# Fitting a helical minibinder to a DUF4440 protein

The starting design is a 65-residue minibinder whose two helices are joined by a short loop. It lays its second helix across the strands and loops of its target, a bacterial DUF4440 domain-containing protein.

Target sequence: MKNIITILLLSFSFITYAQHSTQETKVLQLSESLWKAMQQADKQTLVENIAPEAVFVHMGATLVRDKEIEVLQQKGIVLKEVATENTSVRIVGKTAVLLRKLQLTAIVGGNEVVNPFVVTETYTKKGSKWQLLSLSYTKIIY

Starting design: QSEEERLLEEFQRQMEKFLRAFERVLESKSDDEEIVEVILVMLIENMLSERDQFLREMRRLRRQQ

This is the structural model for those sequences.
Amino acid sequence: MKNIITILLLSFSFITYAQHSTQETKVLQLSESLWKAMQQADKQTLVENIAPEAVFVHMGATLVRDKEIEVLQQKGIVLKEVATENTSVRIVGKTAVLLRKLQLTAIVGGNEVVNPFVVTETYTKKGSKWQLLSLSYTKIIY
Amino acid sequence: QSEEERLLEEFQRQMEKFLRAFERVLESKSDDEEIVEVILVMLIENMLSERDQFLREMRRLRRQQ
């Protein structure tokens, strides 16, 4: 009896672990595709994978999804180089929080700036699909 | 020319670049006031960051002298 209970507990833990790893991988892959799409100003990919009510926080200013896409397409903000240092993903229910530490080379209003950030990306799951709900740049102060 | 003078000249060049960027944004006559505001806010935040870096470097140089 004691050995059967131990085997059942270990099996349950393994199944739970495998499910989290799979969803974390999906969120990470989505994040990577979204960063490429933002660098390319790929409106179709962005609209398909970003919730319509999503917000983007640029340090002291905020844009809703459609304005973020517009400013990228107009080259008002150009993500020239995204040098990711590390990522982490935490999932709680239908919410995922991804933290991305990076150095960003951007062109803002035609002026090149380089900033170190921790970017917080929040995702919501609808059915089997994850969508970005918010993305926020937090400047690292050394 | 001293290290302090070079640092000041570089800082002045950076501020001139920001001023030109502000002028370009304001003169562009973009129809989207919200996008213009975000771009200006981002430029201001980066200009303030350059100021803070300059002050830190100036304090460091003065400690070495």
């Amino acid at each position: 009896m004691k050995n059967i209970i131990t085997i059942l507990l270990l099996s349950f833990s393994f199944i739970t672990y495998a499910q989290h790893s799979t969803q974390e991988t999906k969120v990470l892959q989505l994040s990577e595709s979204l960063w490429k799409a933002m660098q390319q100003a790929d409106k179709q990919t962005l609209v398909e994978n970003i919730a319509p009510e999503a917000v983007f926080v640029h340090m002291g200013a905020t844009l809703v999804r459609d304005k973020e896409i517009e400013v990228l397409q107009q080259k008002g903000i150009v993500l020239k180089e995204v040098a990711t240092e590390n990522t982490s993903v935490r999932i709680v229910g239908k919410t995922a929080v991804l933290l991305r530490k990076l150095q960003l080379t951007a062109i803002v209003g035609g002026n090149e700036v380089v900033n170190p950030f921790v970017v917080t990306e929040t995702y919501t799951k609808k059915g089997s699909k994850w969508q970005l709900l918010s993305l926020s740049y937090t400047k690292i102060i050394y | 020319q001293s290290e302090e003078e070079r640092l000041l000249e570089e800082f002045q060049r950076q501020m001139e670049k920001f001023l030109r960027a502000f002028e370009r944004v304001l003169e562009s006559k973009s129809d989207d006031e919200e996008i213009v505001e975000v771009i200006l806010v981002m430029l201001i935040e980066n200009m303030l960051s350059e100021r803070d870096q300059f002050l830190r470097e100036m304090r460091r140089l003065r400690r070495q002298q």

All structures and effects on binding here are computational predictions, not measurements. Residues cited from His58 upward belong to the target, and those with lower numbers belong to the binder.

Near the start of helix 2, the binder's Ile35 meets a target helix bearing Lys67, Glu70 and Val71. In the middle, Val38 and Met42 lie against the target's His58, and farther along Asn46 and Ser49 hydrogen-bond to Asn115 and Lys139. Helix 1 touches the target's Asn111 through Ala21. Each mutant is built on the best design so far, and its substitutions carry forward only if it improves on that design.

## The contact face of helix 2

Consider I35L, which replaces the isoleucine resting on Lys67, Glu70 and Val71. It is predicted to hurt binding. Leucine keeps Val71 and reaches Gln74 but leaves Lys67 and Glu70. Since the two side chains are isomers, shape probably matters: isoleucine branches at the β carbon, next to the backbone, and may fit the target helix better.

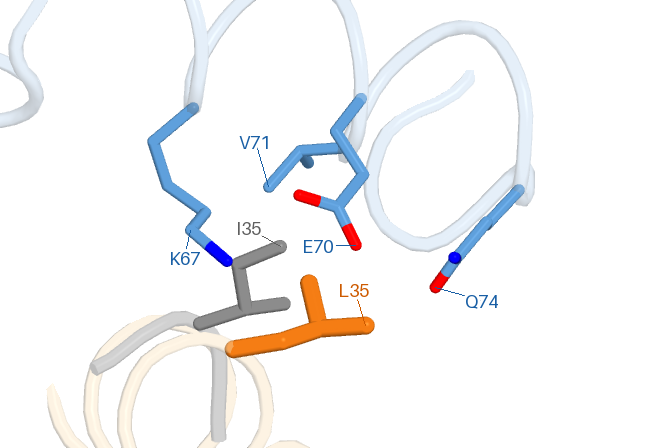
I35L, with the old side chain in gray, the new one in orange, and the target's Lys67, Glu70, Val71 and Gln74 in blue. Each close-up shows one of several predicted models, with close polar atoms joined by dashes; some don't hold up in repeat predictions, and the text doesn't count them.

V38A trims a valine that touches His58, Ala61 and Leu63. Checked in silico, it looks like an upgrade, and it is kept. Alanine retains only Leu63, while on helix 1 Phe18 meets Asn111 and Arg24 hydrogen-bonds to the Gly109 backbone. The smaller side chain may let the binder settle more comfortably.

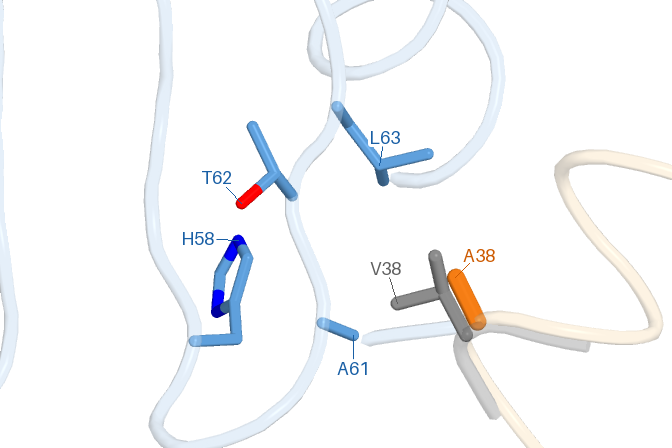
V38A beside the target's His58, Ala61 and Leu63.

E34D+E45L+N46D+S49Q alters a glutamate grazing Lys67, another lying on Met59, and the hydrogen-bond partners of Asn115 and Lys139. The combination disfavors predicted binding. Asp34 and Asp46 form salt bridges with Lys67 and Lys139, though Phe18 loses Asn111. Added charge pairs evidently do not guarantee a gain.

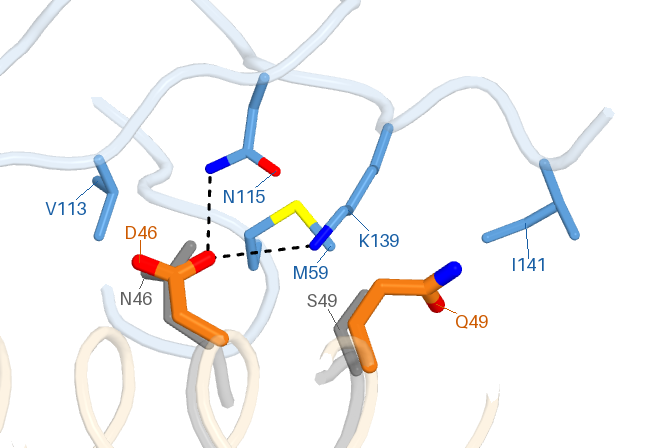
N46D+S49Q near the target's Val113, Asn115 and Lys139.

L43I reshapes the side chain lying against Val108. It leaves predicted binding about unchanged, so Leu43 stays. Isoleucine only brushes Val108, which suggests that close packing here is dispensable.

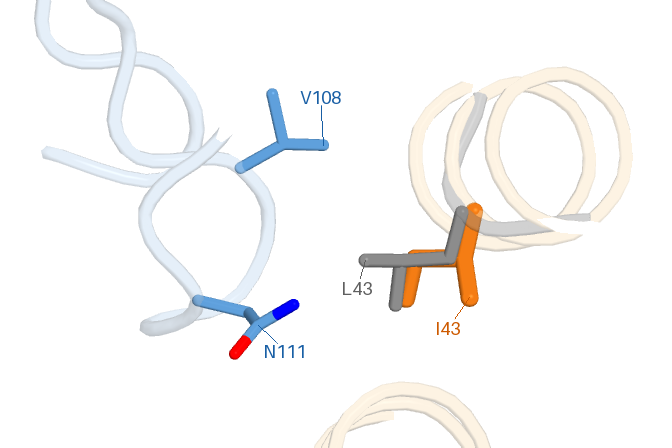
L43I with the target's Val108 and Asn111.

F18E+I35L+I39L replaces the phenylalanine on Asn111 and Val113, the isoleucine on the target helix, and the isoleucine on Val71 and Gly76. In the model, this mutant falls far short of the best design so far. Glu18 hardly reaches the target, Leu35 holds only Val71, and Leu39 only Gly76. Thinner hydrophobic packing is a likely cause, consistent with I35L alone.

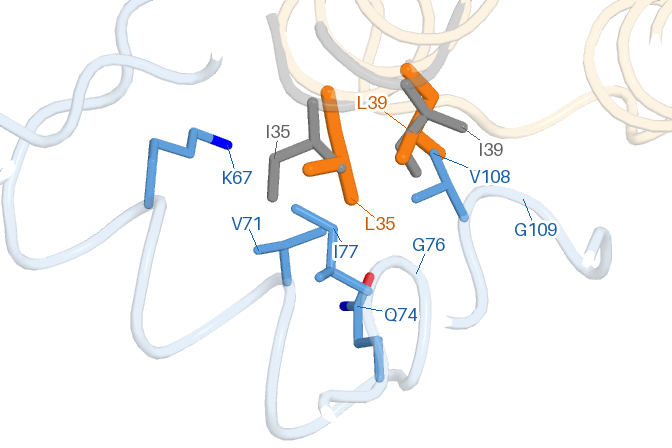
I35L+I39L facing the target's Lys67, Val71 and Gly76.

M42I changes the central residue that contacts His58, Ile77 and Val108. With it in place, predicted binding is stronger, and Ile42 carries forward. Isoleucine keeps the same partners, and Arg24 now rests against Gly110. Being less flexible than methionine, isoleucine may fill the site at a smaller entropic cost.

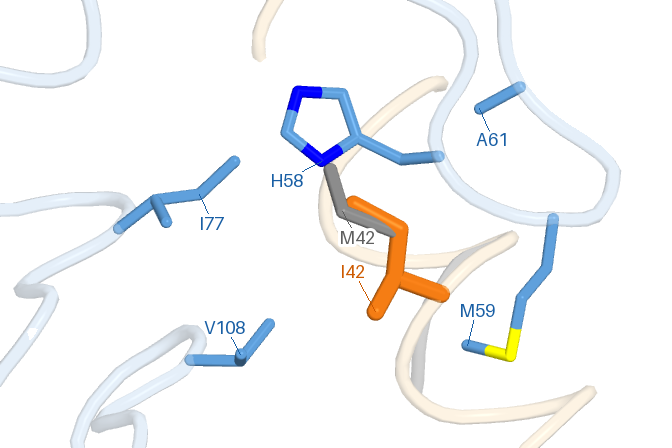
M42I among the target's His58, Ile77 and Val108.

Now take E34V+I35N+I39W, at residues that together cover Lys67, Glu70, Val71 and Gly76. It is predicted to hurt binding severely. The binder can no longer be placed reliably, so no new contacts can be described. A polar asparagine on the hydrophobic face and a bulky tryptophan nearby are plausible causes.

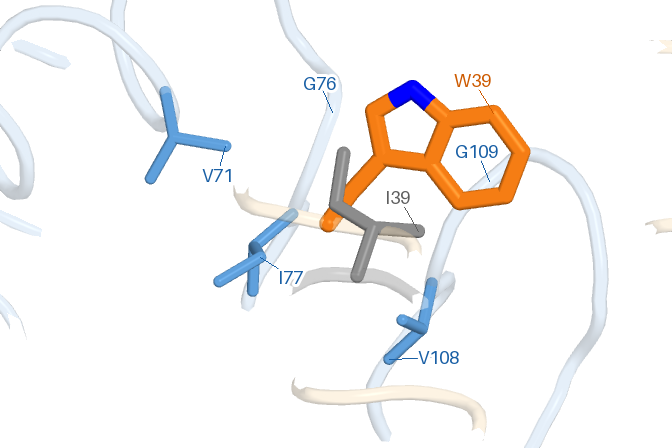
I39W with the target's Val71, Gly76 and Ile77.

E34D shortens the glutamate that leans on Lys67. The computed result is about even, and Glu34 remains. Aspartate forms a salt bridge with the lysine, but competition from water may leave such a pair with little net value.

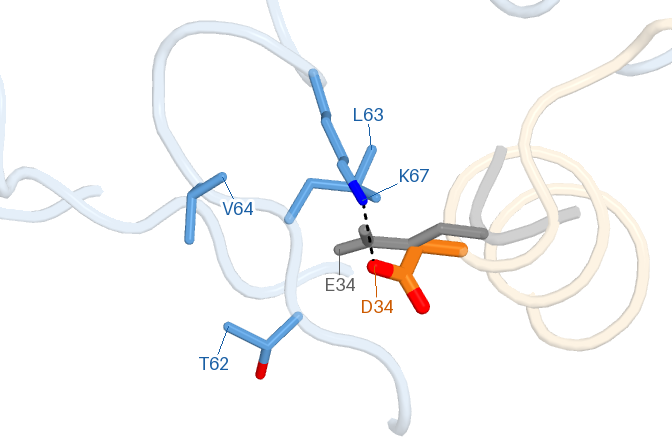
E34D beside the target's Leu63 and Lys67.

## Helix 1 and the target's strands and loops

K17E+L43H+E45R+S49D changes a lysine skimming Asn111, the leucine on Val108, the glutamate on Met59 and Gly60, and the serine bonded to Lys139. The set disfavors binding in the model. His43 hydrogen-bonds to the Val108 backbone and Asp49 pairs with Lys139, but Arg24 loses its bonds to the backbone of Gly109 and Gly110, and Phe18 leaves Val113. Loosening helix 1 may outweigh the gains.

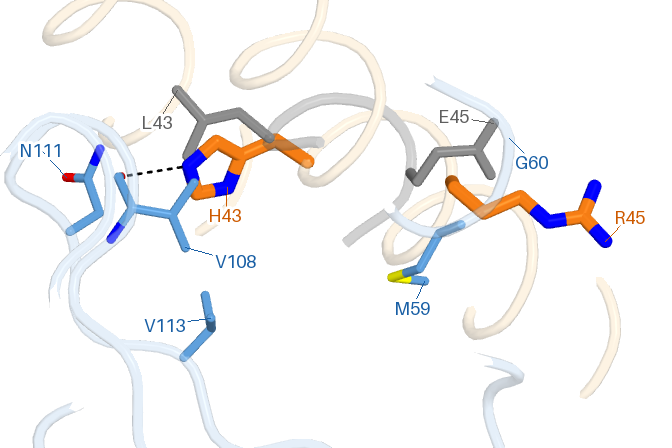
L43H+E45R near the target's Met59, Val108 and Asn111.

A21N+I35S+E45N replaces the alanine on Asn111, the isoleucine on the target helix, and the glutamate on Met59 and Gly60. It weakens predicted binding. The asparagines hydrogen-bond to Asn111 and the Met59 backbone, whereas Ser35 scarcely reaches the target. The new bonds probably cannot repay the lost packing.

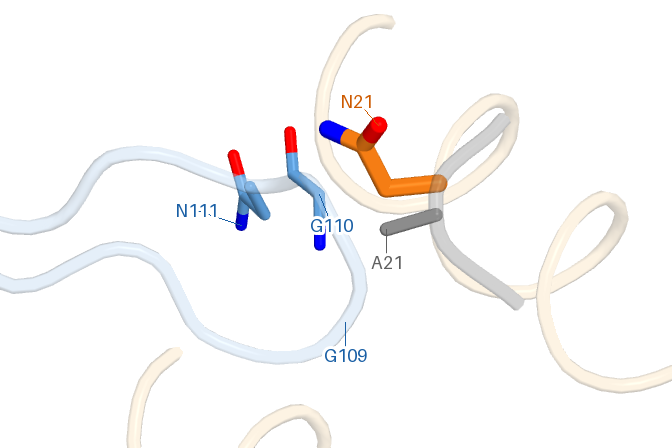
A21N by the target's Gly109, Gly110 and Asn111.

D31K+I35V+N46L+S49G alters a loop aspartate with no lasting contact, the same isoleucine, and the partners of Asn115 and Lys139. This mutant is predicted to outbind the best design so far, and all four substitutions are kept. Val35 holds Lys67 and Val71, Leu46 lies on Met59 and Val113, and Lys31 and Gly49 make little or no contact. Hydrophobic packing at position 46 may be worth more than the lost hydrogen bonds, although no substitution can be credited alone.

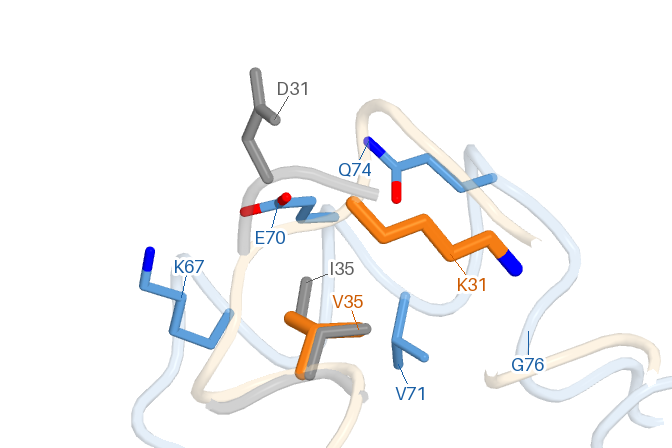
D31K+I35V with the target's Lys67, Val71 and Gly76.

K17Q+R24W+L46R replaces the lysine near Asn111, the arginine bonded to Gly109 and Gly110, and the leucine on Met59 and Val113. With these in place, predicted binding is far weaker. Gln17 meets Asn111, Trp24 touches Gly76 and Gly109 without hydrogen bonding, and Arg46 gives up Met59 while reaching Val114. Losing the bonds from Arg24 and placing charge on a hydrophobic patch may both contribute.

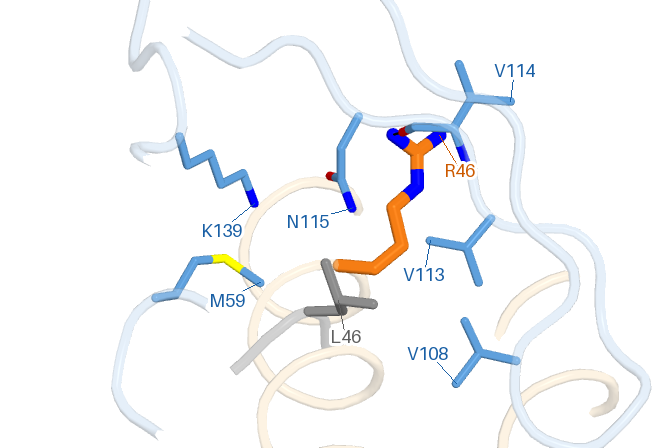
L46R near the target's Met59, Val113 and Val114.

Next comes F18L+I39V+V41A+R56H. Here Phe18 touches Val113, Ile39 touches Val71 and Gly76, Val41 covers Gly60 and Ala61, and Arg56 grazes Ile141. The set is expected to help binding and is carried forward. Leu18 and Ala41 make only faint contact and Val39 keeps Gly76, while His56 settles on Ile141 and Lys17 on Asn111. As with V38A, less bulk may improve the overall seating.

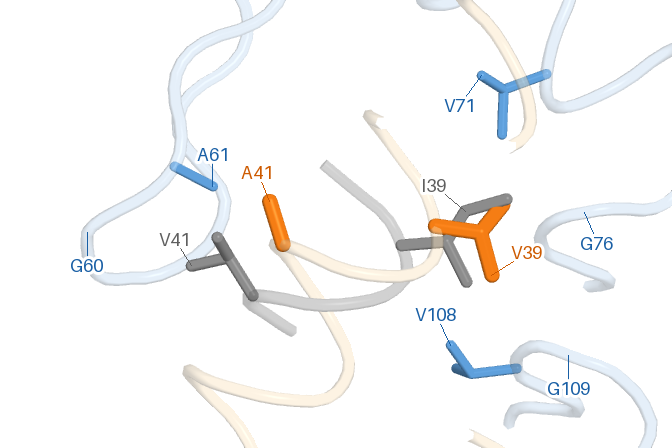
I39V+V41A facing the target's Gly60, Ala61, Val71 and Gly76.

L18Q+E34D+A38G+E50K changes the leucine near Val113, the alanine on Leu63, and the glutamates paired with Lys67 and Lys139. In silico, it looks like a large downgrade. Gln18 remains peripheral, Asp34 lacks the salt bridge, Gly38 loses contact, and Lys50 brings positive charge close to Lys139. Since E34D alone is neutral in an earlier design, repulsion and a helix-weakening glycine are likelier causes.

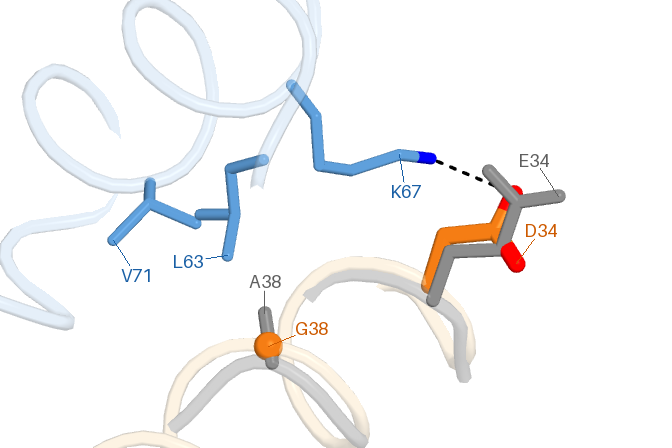
E34D+A38G with the target's Leu63, Lys67 and Val71.

K17F+V35A+E50D replaces the lysine now bonded to the Glu112 backbone, the valine now on Glu70, Val71 and Gln74, and the glutamate paired with Lys139. It strongly disfavors predicted binding. Asp50 keeps the salt bridge, but Phe17 lies on Asn111 and Glu112 without the hydrogen bond, and Ala35 nearly loses the target helix. Either loss could be responsible.

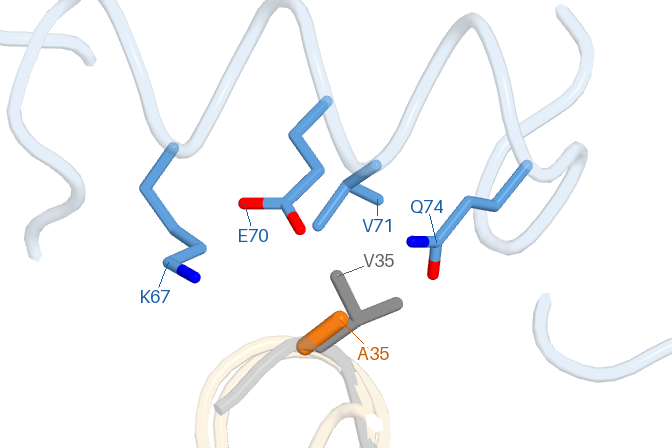
V35A opposite the target's Glu70, Val71 and Gln74.

## The connecting loop and the far end of helix 2

D32T+L48K+D52E alters an aspartate that bonds to Gln74 but sits near the like-charged Glu70, a leucine without steady contact, and an aspartate grazing Ile141. It strengthens predicted binding and is kept. Thr32 adds a backbone hydrogen bond with Gln74, Glu52 rests on Ile141, and Lys48 stays free of the target. Relief of repulsion may explain part of the gain.

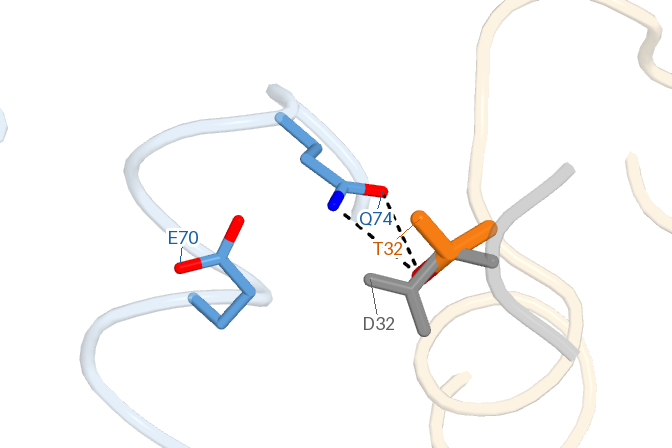
D32T beside the target's Glu70 and Gln74.

R24A+V39N+E52Y+Q53E replaces the arginine bonded to Gly109 and Asn111, the valine on Gly76, and the neighbors on Ile141, of which Gln53 also bonds to the Tyr142 backbone. The modelled binder underperforms the best design so far. Asn39 bonds to the Gly76 backbone, Tyr52 keeps Ile141, and Glu53 pairs with Lys139. These apparently fail to replace the hydrogen bonds of Arg24 and Gln53.

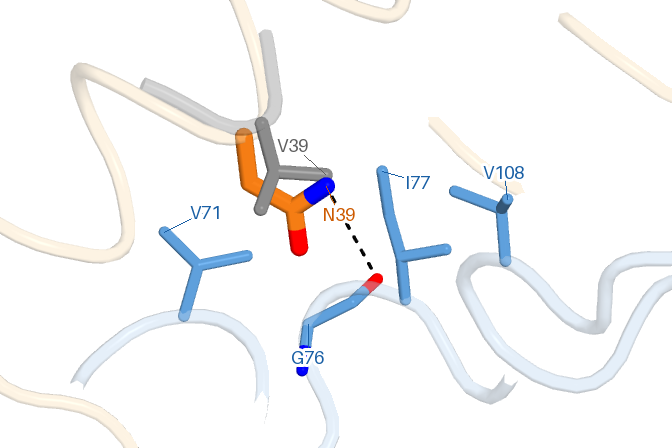
V39N near the target's Val71, Gly76 and Ile77.

K31Y exchanges a loop lysine that by now touches Gly76. With tyrosine in place, predicted binding is about the same, so Lys31 stays. Tyr31 spreads over Gln74, Lys75 and Gly76 and bonds to the Lys75 backbone. The contacts do not explain why this brings no gain.

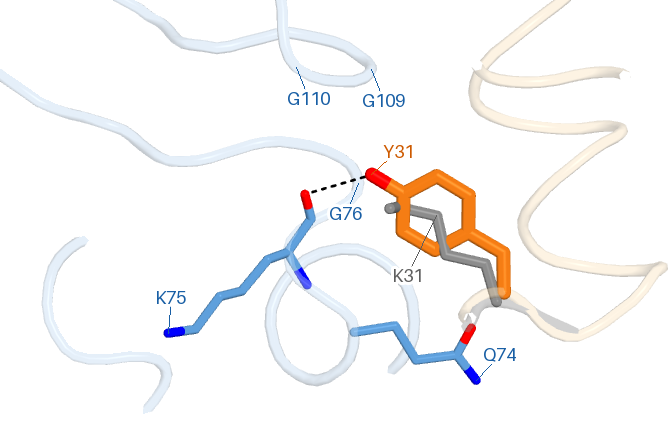
K31Y along the target's Gln74, Lys75 and Gly76.

Consider E50L, which replaces the glutamate paired with Lys139. It makes no clear difference to predicted binding, and Glu50 is retained. Leucine hardly touches the lysine, suggesting that the salt bridge adds little.

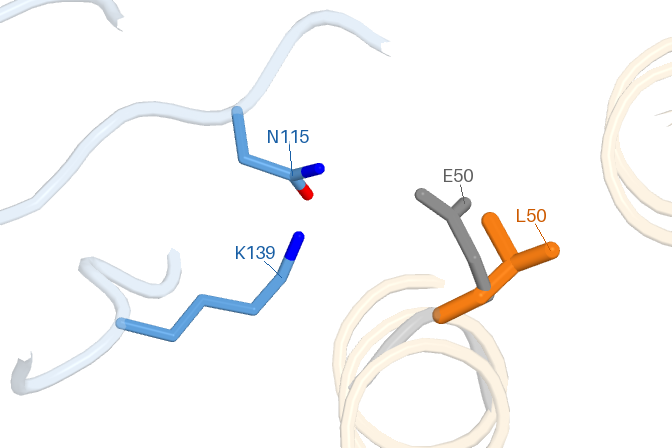
E50L with the target's Asn115 and Lys139.

## What the target wants from a binder

The best design overall carries F18L+D31K+D32T+I35V+V38A+I39V+V41A+M42I+N46L+L48K+S49G+D52E+R56H. It is predicted to bind far better than the starting design, and its interface is modelled with confidence.

Final sequence: QSEEERLLEEFQRQMEKLLRAFERVLESKSKTEEVVEAVLAILIELMKGEREQFLHEMRRLRRQQ

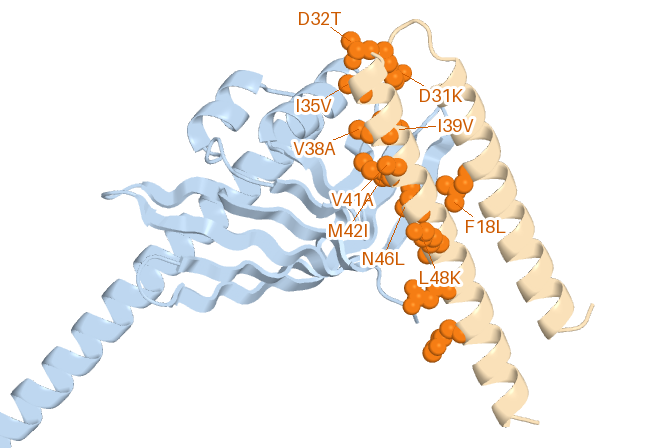
The final complex, with the target in pale blue, the binder in pale orange, and side chains that differ from the start as orange spheres.

The predictions favor compact hydrophobic side chains along helix 2. The clearest evidence, from single substitutions, supports alanine at binder position 38 against the target's Leu63, and isoleucine at 42 against His58 and Ile77. Position 35 fares best with β-branched valine or isoleucine on Val71. Valine at 39, alanine at 41 and leucine at 46 have support only in combinations.

Around this core, the favored design makes hydrogen bonds, often to the target's backbone: Lys17 and Arg24 to the stretch from Gly109 to Glu112, Thr32 to Gln74, and Gln53 and His56 to Tyr142. Salt bridges from positions 34 and 50 appear to matter little.

The predictions argue against leucine at 35. Less certainly, because the substitutions come in groups, they also disfavor alanine or polar residues there, glycine at 38, bulky or polar residues at 39, charge at 46, lysine at 50 and the removal of Arg24.